Biochemist: A phenylalanine sits in a loop just past a helix of our target, a putative transcriptional regulator from Acidilobus. What would suit that surface?

The target: MNNARKQLQSPCEVAAREVMPSIRASIAYVLTTEMGLSKYEAARLLGLTPAAISNYLERKRGDKYFDQIVKDPRSMAMVKEAAGLVLVAWFNDKASQRFQYITCTICSSINEAAKRYGCQFLRSLGPAEGLKH

The starting binder, a nanobody: QVQLVESGGGMVQPGGSLRLSCAASGFTVRNSFMSWVRRAPGKGPEWVSSIYDSEDLILYADSVKGRFTISRDNAKNTLYLQMNSLKPEDTALYYCAKFFFRDHELGFDWGQGTQVTVSS

Structure prediction before any mutation:
Amino acid sequence: MNNARKQLQSPCEVAAREVMPSIRASIAYVLTTEMGLSKYEAARLLGLTPAAISNYLERKRGDKYFDQIVKDPRSMAMVKEAAGLVLVAWFNDKASQRFQYITCTICSSINEAAKRYGCQFLRSLGPAEGLKH
Amino acid sequence: QVQLVESGGGMVQPGGSLRLSCAASGFTVRNSFMSWVRRAPGKGPEWVSSIYDSEDLILYADSVKGRFTISRDNAKNTLYLQMNSLKPEDTALYYCAKFFFRDHELGFDWGQGTQVTVSS
């Protein structure tokens, strides 16, 4: 994909292709490796197939920013919170908002388009609705 | 068979404290994703806090951060919620909940709840 094509895409379109797979892979890693869920359980919680979870865990998908996310203590703490929110979403109608805030916060720390143009979703959500800092 | 029995509720004045307990049997609290969920009059369930394993995954709802502390005693197989600086808005039936995956269903097993009432 050439630079002209990337420049015509919104920060969220870039995120969907380049950043969100790594965030999803990090969440799948926490759900399975740290929380002991099976691939089938993690797939159900994330709205994915077990094959997609396997691809994330094997780093066939989401490899690009995975190491950057999990090696940074701040990003990893946010990933762990996102994984916990996925589990409580059945009882917490605010979990979706908070999950979105967390994932957008991780995304804006990585996504070159969001760094360059700012992220409208984070500004509209505000700090009081998501993670402090 | 999974059983969860909540206790420790009662009436307190605003600013007061209570400690809720959840005695668990039929599974090990240490190896489970355990949560406190509350249901205020006329409202749906509201997640309060969760703890997983002996380690580091502890989560709080924004409305209770800094006031409530979740903990457990693995030797007693018991989950706790220390509630400080209580507000009238904390009035609710408080449930202990355990995550499960059973027969391709995801959800939580619940206790019967313990009533917390904060009134001036």

Structural biologist: All the structures and binding effects here come from computation, not experiment. Numbering runs sequentially along each chain, without an antibody scheme.

Biochemist: In what direction, if any, would leucine in place of the binder's Phe33, in CDR1, move binding?

Structural biologist: The start has no reliable pose, so its contacts are unknown. The prediction is downward. This variant also lacks a pose to explain why.

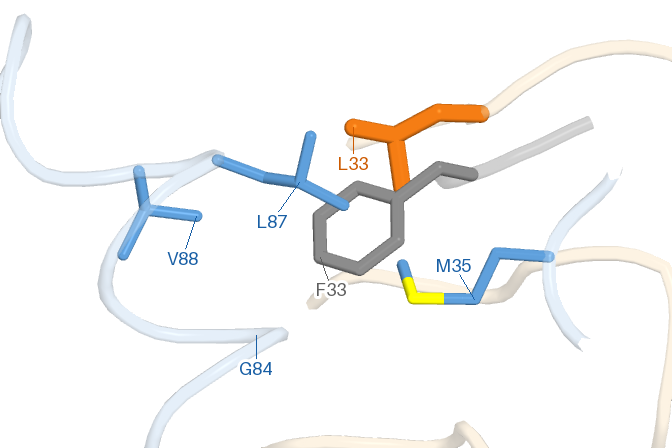
Leucine (orange) in place of binder Phe33 (gray), with target Met35, Gly84, Leu87 and Val88 in blue. In every panel, a dashed line is a polar contact in that particular model; the text follows the consensus of the predictions, so the two can differ.

Biochemist: Could tyrosine in place of Ser35, also in CDR1, weaken the interaction?

Structural biologist: Yes, it is predicted to. The pose stays unresolved, though a bulky ring may not fit there.

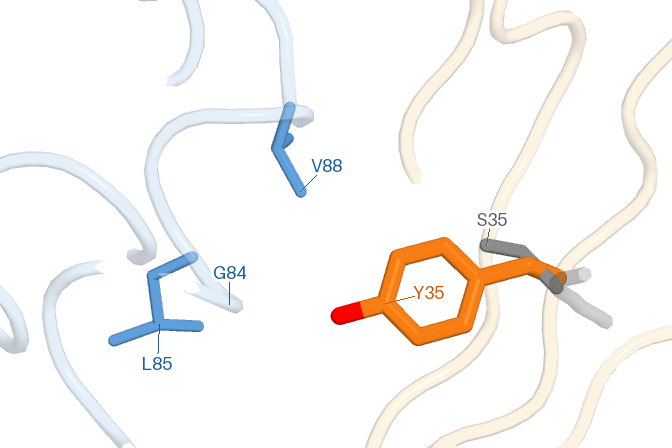
Tyrosine in place of binder Ser35, with target Gly84, Leu85 and Val88.

Biochemist: I only have budget for improvements. Does tryptophan in place of binder Phe33 qualify?

Structural biologist: It doesn't; computed binding drops, again without a trustworthy pose. Since leucine also loses, phenylalanine's size and shape may both matter.

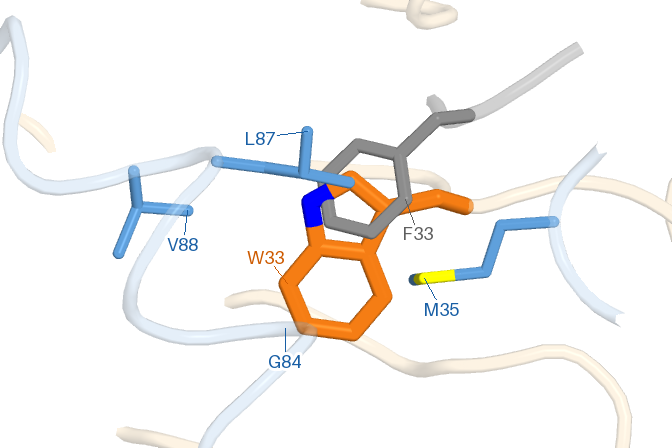
Tryptophan in place of binder Phe33, with target Met35, Leu87 and Val88.

Biochemist: Should arginine in place of Leu59, in CDR2, go into affinity maturation?

Structural biologist: No; it is expected to undermine binding. Contacts remain uncertain, but charge may be unwelcome at this hydrophobic position.

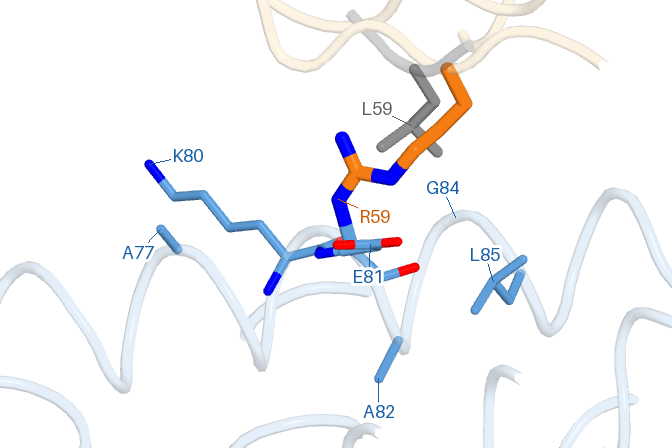
Arginine in place of binder Leu59, with target Lys80, Glu81 and Gly84.

Biochemist: Does alanine in place of His104, in CDR3, improve binding?

Structural biologist: No, modelled binding stays about the same, with the pose still unsettled. The ring seems dispensable here.

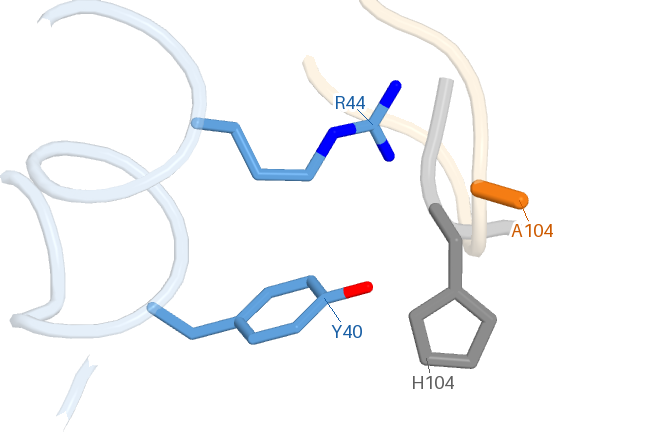
Alanine in place of binder His104, with target Tyr40 and Arg44.

Biochemist: Would binding be better or worse with lysine in place of Ser50, in CDR2?

Structural biologist: Worse, by prediction, with no dependable contacts to say why. The start remains the best design so far.

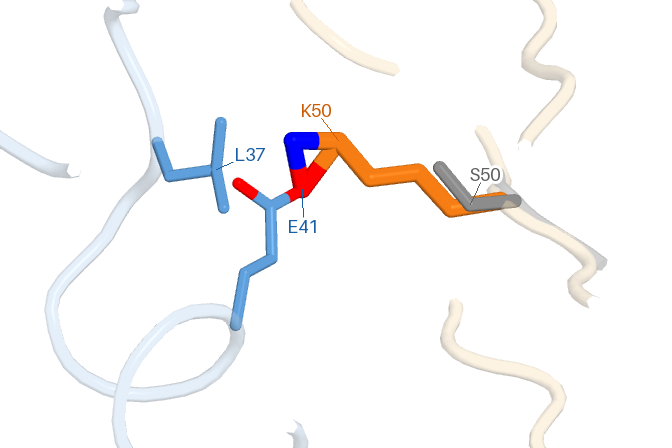
Lysine in place of binder Ser50, the old binder overlaid on the new pose, with target Leu37 and Glu41.

Biochemist: Which way would asparagine in place of Leu106, in CDR3, move binding?

Structural biologist: Leucine's partners in the start are unknown. Predicted binding moves upward, making this the best design so far. A credible pose appears, with Asn106 grazing target Arg44 and Leu45, though such light contact hardly explains the gain.

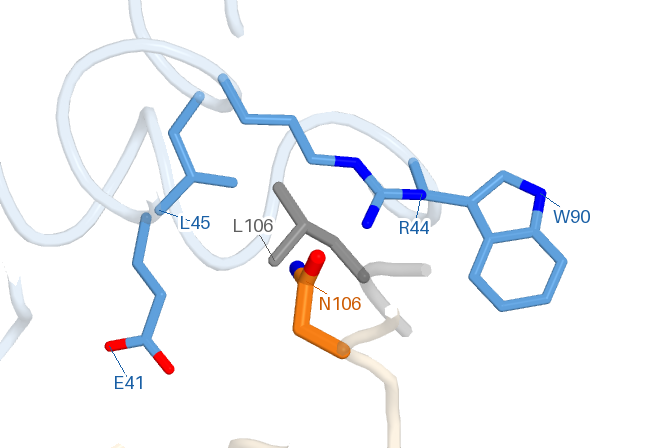
Asparagine in place of binder Leu106, with target Glu41, Arg44, Leu45 and Trp90.

Biochemist: Building on that, could lysine in place of Phe101, in CDR3, weaken the interaction?

Structural biologist: The ring rests against target Leu37 and Glu41. Yes, the computed interaction weakens, and the pose becomes uncertain. Lysine could in principle pair with the glutamate, but nonpolar packing probably matters more.

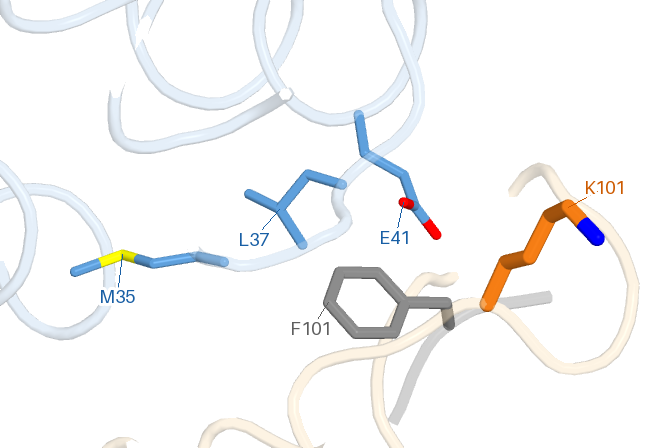
Lysine in place of binder Phe101, with target Met35, Leu37 and Glu41.

Biochemist: Does lysine in place of Leu57, in CDR2, merit my budget?

Structural biologist: That leucine lies against target Lys80. The change doesn't qualify; predicted binding falls, and no clear pose remains. Leucine can pack along a lysine's hydrocarbon stem, whereas another positive charge may be repelled.

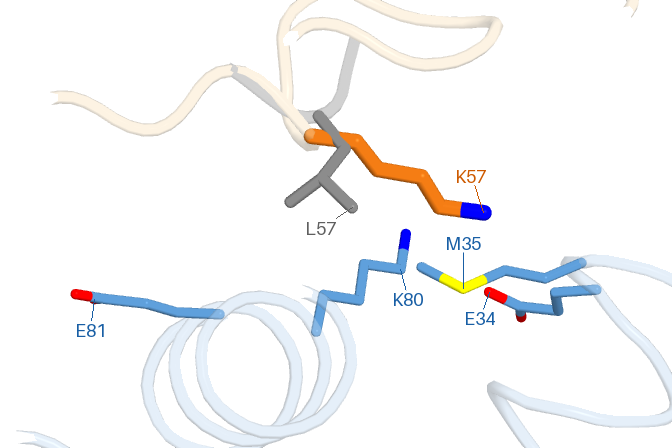
Lysine in place of binder Leu57, overlaid on the earlier pose, with target Glu34, Met35, Lys80 and Glu81.

Biochemist: Should aspartate in place of binder Ser35, together with isoleucine in place of Ser50, go forward?

Structural biologist: Both serines just brush target Val88. No; the pair is expected to hurt binding. The binder can't be placed reliably. Buried charge or crowding could be responsible, but neither change is tested alone.

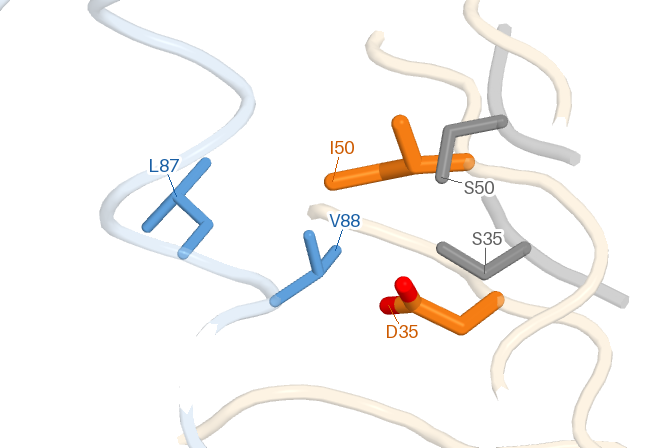
Aspartate and isoleucine in place of binder Ser35 and Ser50, with target Leu87 and Val88.

Biochemist: Does alanine in place of Glu55, in CDR2, make it bind better?

Structural biologist: The glutamate only skims target Lys80. Yes, modelled binding rises, and this becomes the best design so far. Ala55 nestles against target Glu34 and makes a backbone hydrogen bond to Lys80, while binder Phe108 gains contact with target Leu87. Removing a negative charge near Glu34 plausibly relieves repulsion.

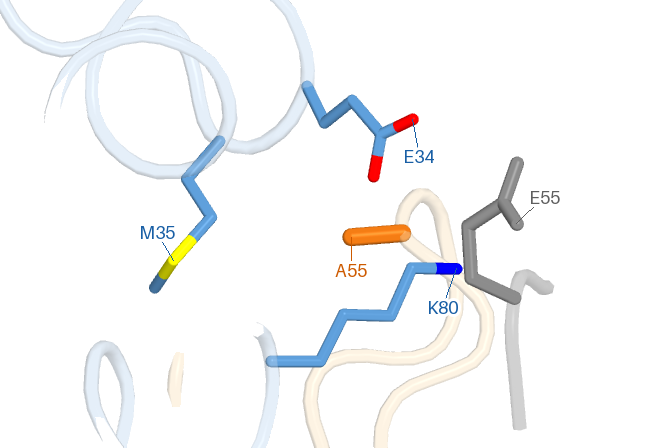
Alanine in place of binder Glu55, with target Glu34, Met35 and Lys80.

Biochemist: Better or worse with alanine in place of Phe99 and leucine back in place of Asn106, both in CDR3?

Structural biologist: Phe99 presses on target Leu87, while Asn106 lightly touches target Arg44 and Leu45. Far better, the prediction says, so both changes are kept.

Ala99 has no steady target contact, and Leu106 packs against target Leu45 and Leu87. Binder His104 now meets target Tyr40, binder Glu105 forms a salt bridge with target Arg44, and binder Phe108 leaves Leu87. Perhaps the smaller alanine makes room for leucine, which would explain why asparagine is preferred while Phe99 is present. Neither change can take sole credit.

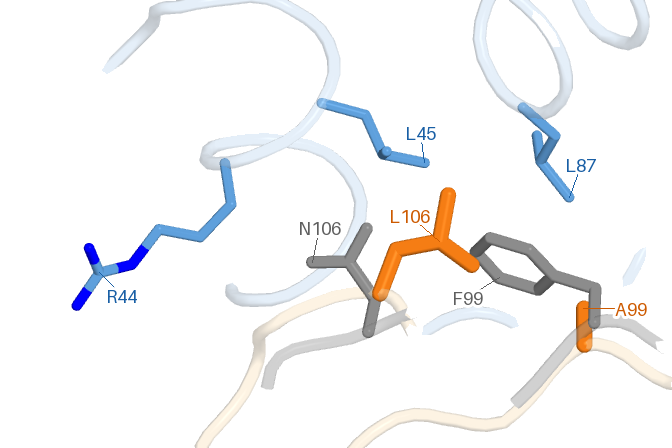
Alanine and leucine in place of binder Phe99 and Asn106, with target Arg44, Leu45 and Leu87.

Biochemist: In what direction would aspartate in place of Glu105, in CDR3, move binding?

Structural biologist: Glu105 supplies that bridge to target Arg44. Neither direction; computed binding stays put, and glutamate is retained. Aspartate makes the same bridge, so either length apparently serves.

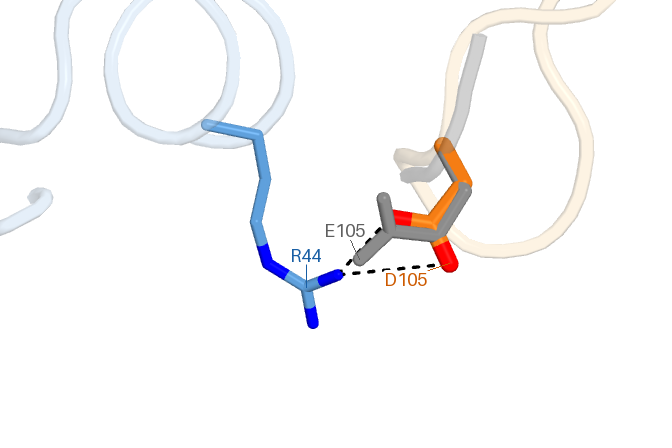
Aspartate in place of binder Glu105, with target Arg44.

Biochemist: Could lysine in place of binder Phe101 weaken this newer design?

Structural biologist: The ring now contacts target Leu45 as well as Leu37 and Glu41. Yes, predicted binding is far weaker. No convincing pose survives, probably because a charged chain is a poor substitute for a ring against those leucines.

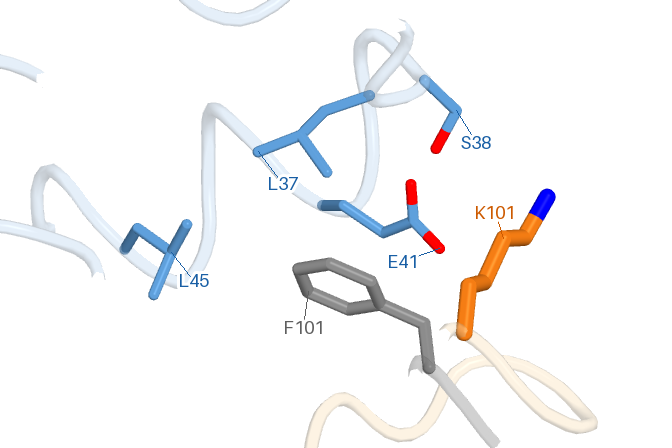
Lysine in place of binder Phe101, with target Leu37, Glu41 and Leu45.

Biochemist: Does leucine in place of binder His104 qualify as an improvement?

Structural biologist: The histidine leans on target Tyr40. The change doesn't qualify; modelled binding is flat, so histidine stays. Leucine also meets Tyr40, and binder framework Pro45 picks up target Trp90. Either side chain seems adequate against the tyrosine.

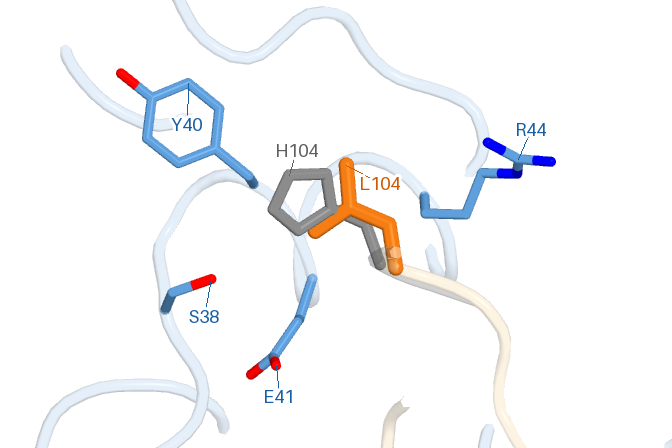
Leucine in place of binder His104, with target Tyr40, Glu41 and Arg44.

Biochemist: Which variant ranks highest overall?

Structural biologist: The one with alanine in place of both Glu55 and Phe99, and Leu106 restored. It is predicted to bind far better than the start, with moderate confidence in its interface.

Its sequence: QVQLVESGGGMVQPGGSLRLSCAASGFTVRNSFMSWVRRAPGKGPEWVSSIYDSADLILYADSVKGRFTISRDNAKNTLYLQMNSLKPEDTALYYCAKAFFRDHELGFDWGQGTQVTVSS

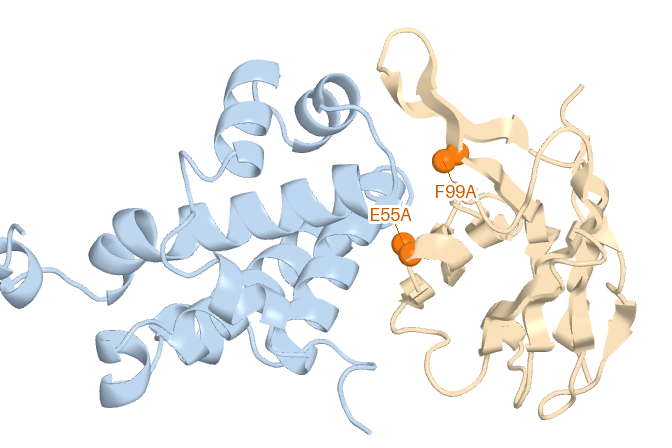
The final complex, target pale blue and binder pale orange, with side chains that differ from the start as orange spheres.

Biochemist: So what does this target want from a binder?

Structural biologist: The predictions favor a largely hydrophobic face. Binder Phe33 covers target Met35, Gly84, Leu87 and Val88, while Phe101 and Leu106 together cover target Leu37, Leu45 and Leu87. Binder Leu57 and Leu59 lie along the helix bearing target Lys80, and binder Tyr52 hydrogen-bonds to the backbone of Met35. The target's loop phenylalanine, Phe91, meets binder Pro45, Trp47, Phe108 and Trp110, though no variant changes those.

On the binder, they also favor alanine at 55, and alanine at 99 paired with leucine at 106. Either acidic residue serves at 105, opposite target Arg44, and 104 is tolerant. They argue against positive charge at binder positions 50, 57, 59 and especially 101, against leucine or tryptophan at 33, and against the larger replacements tried for the serines at 35 and 50.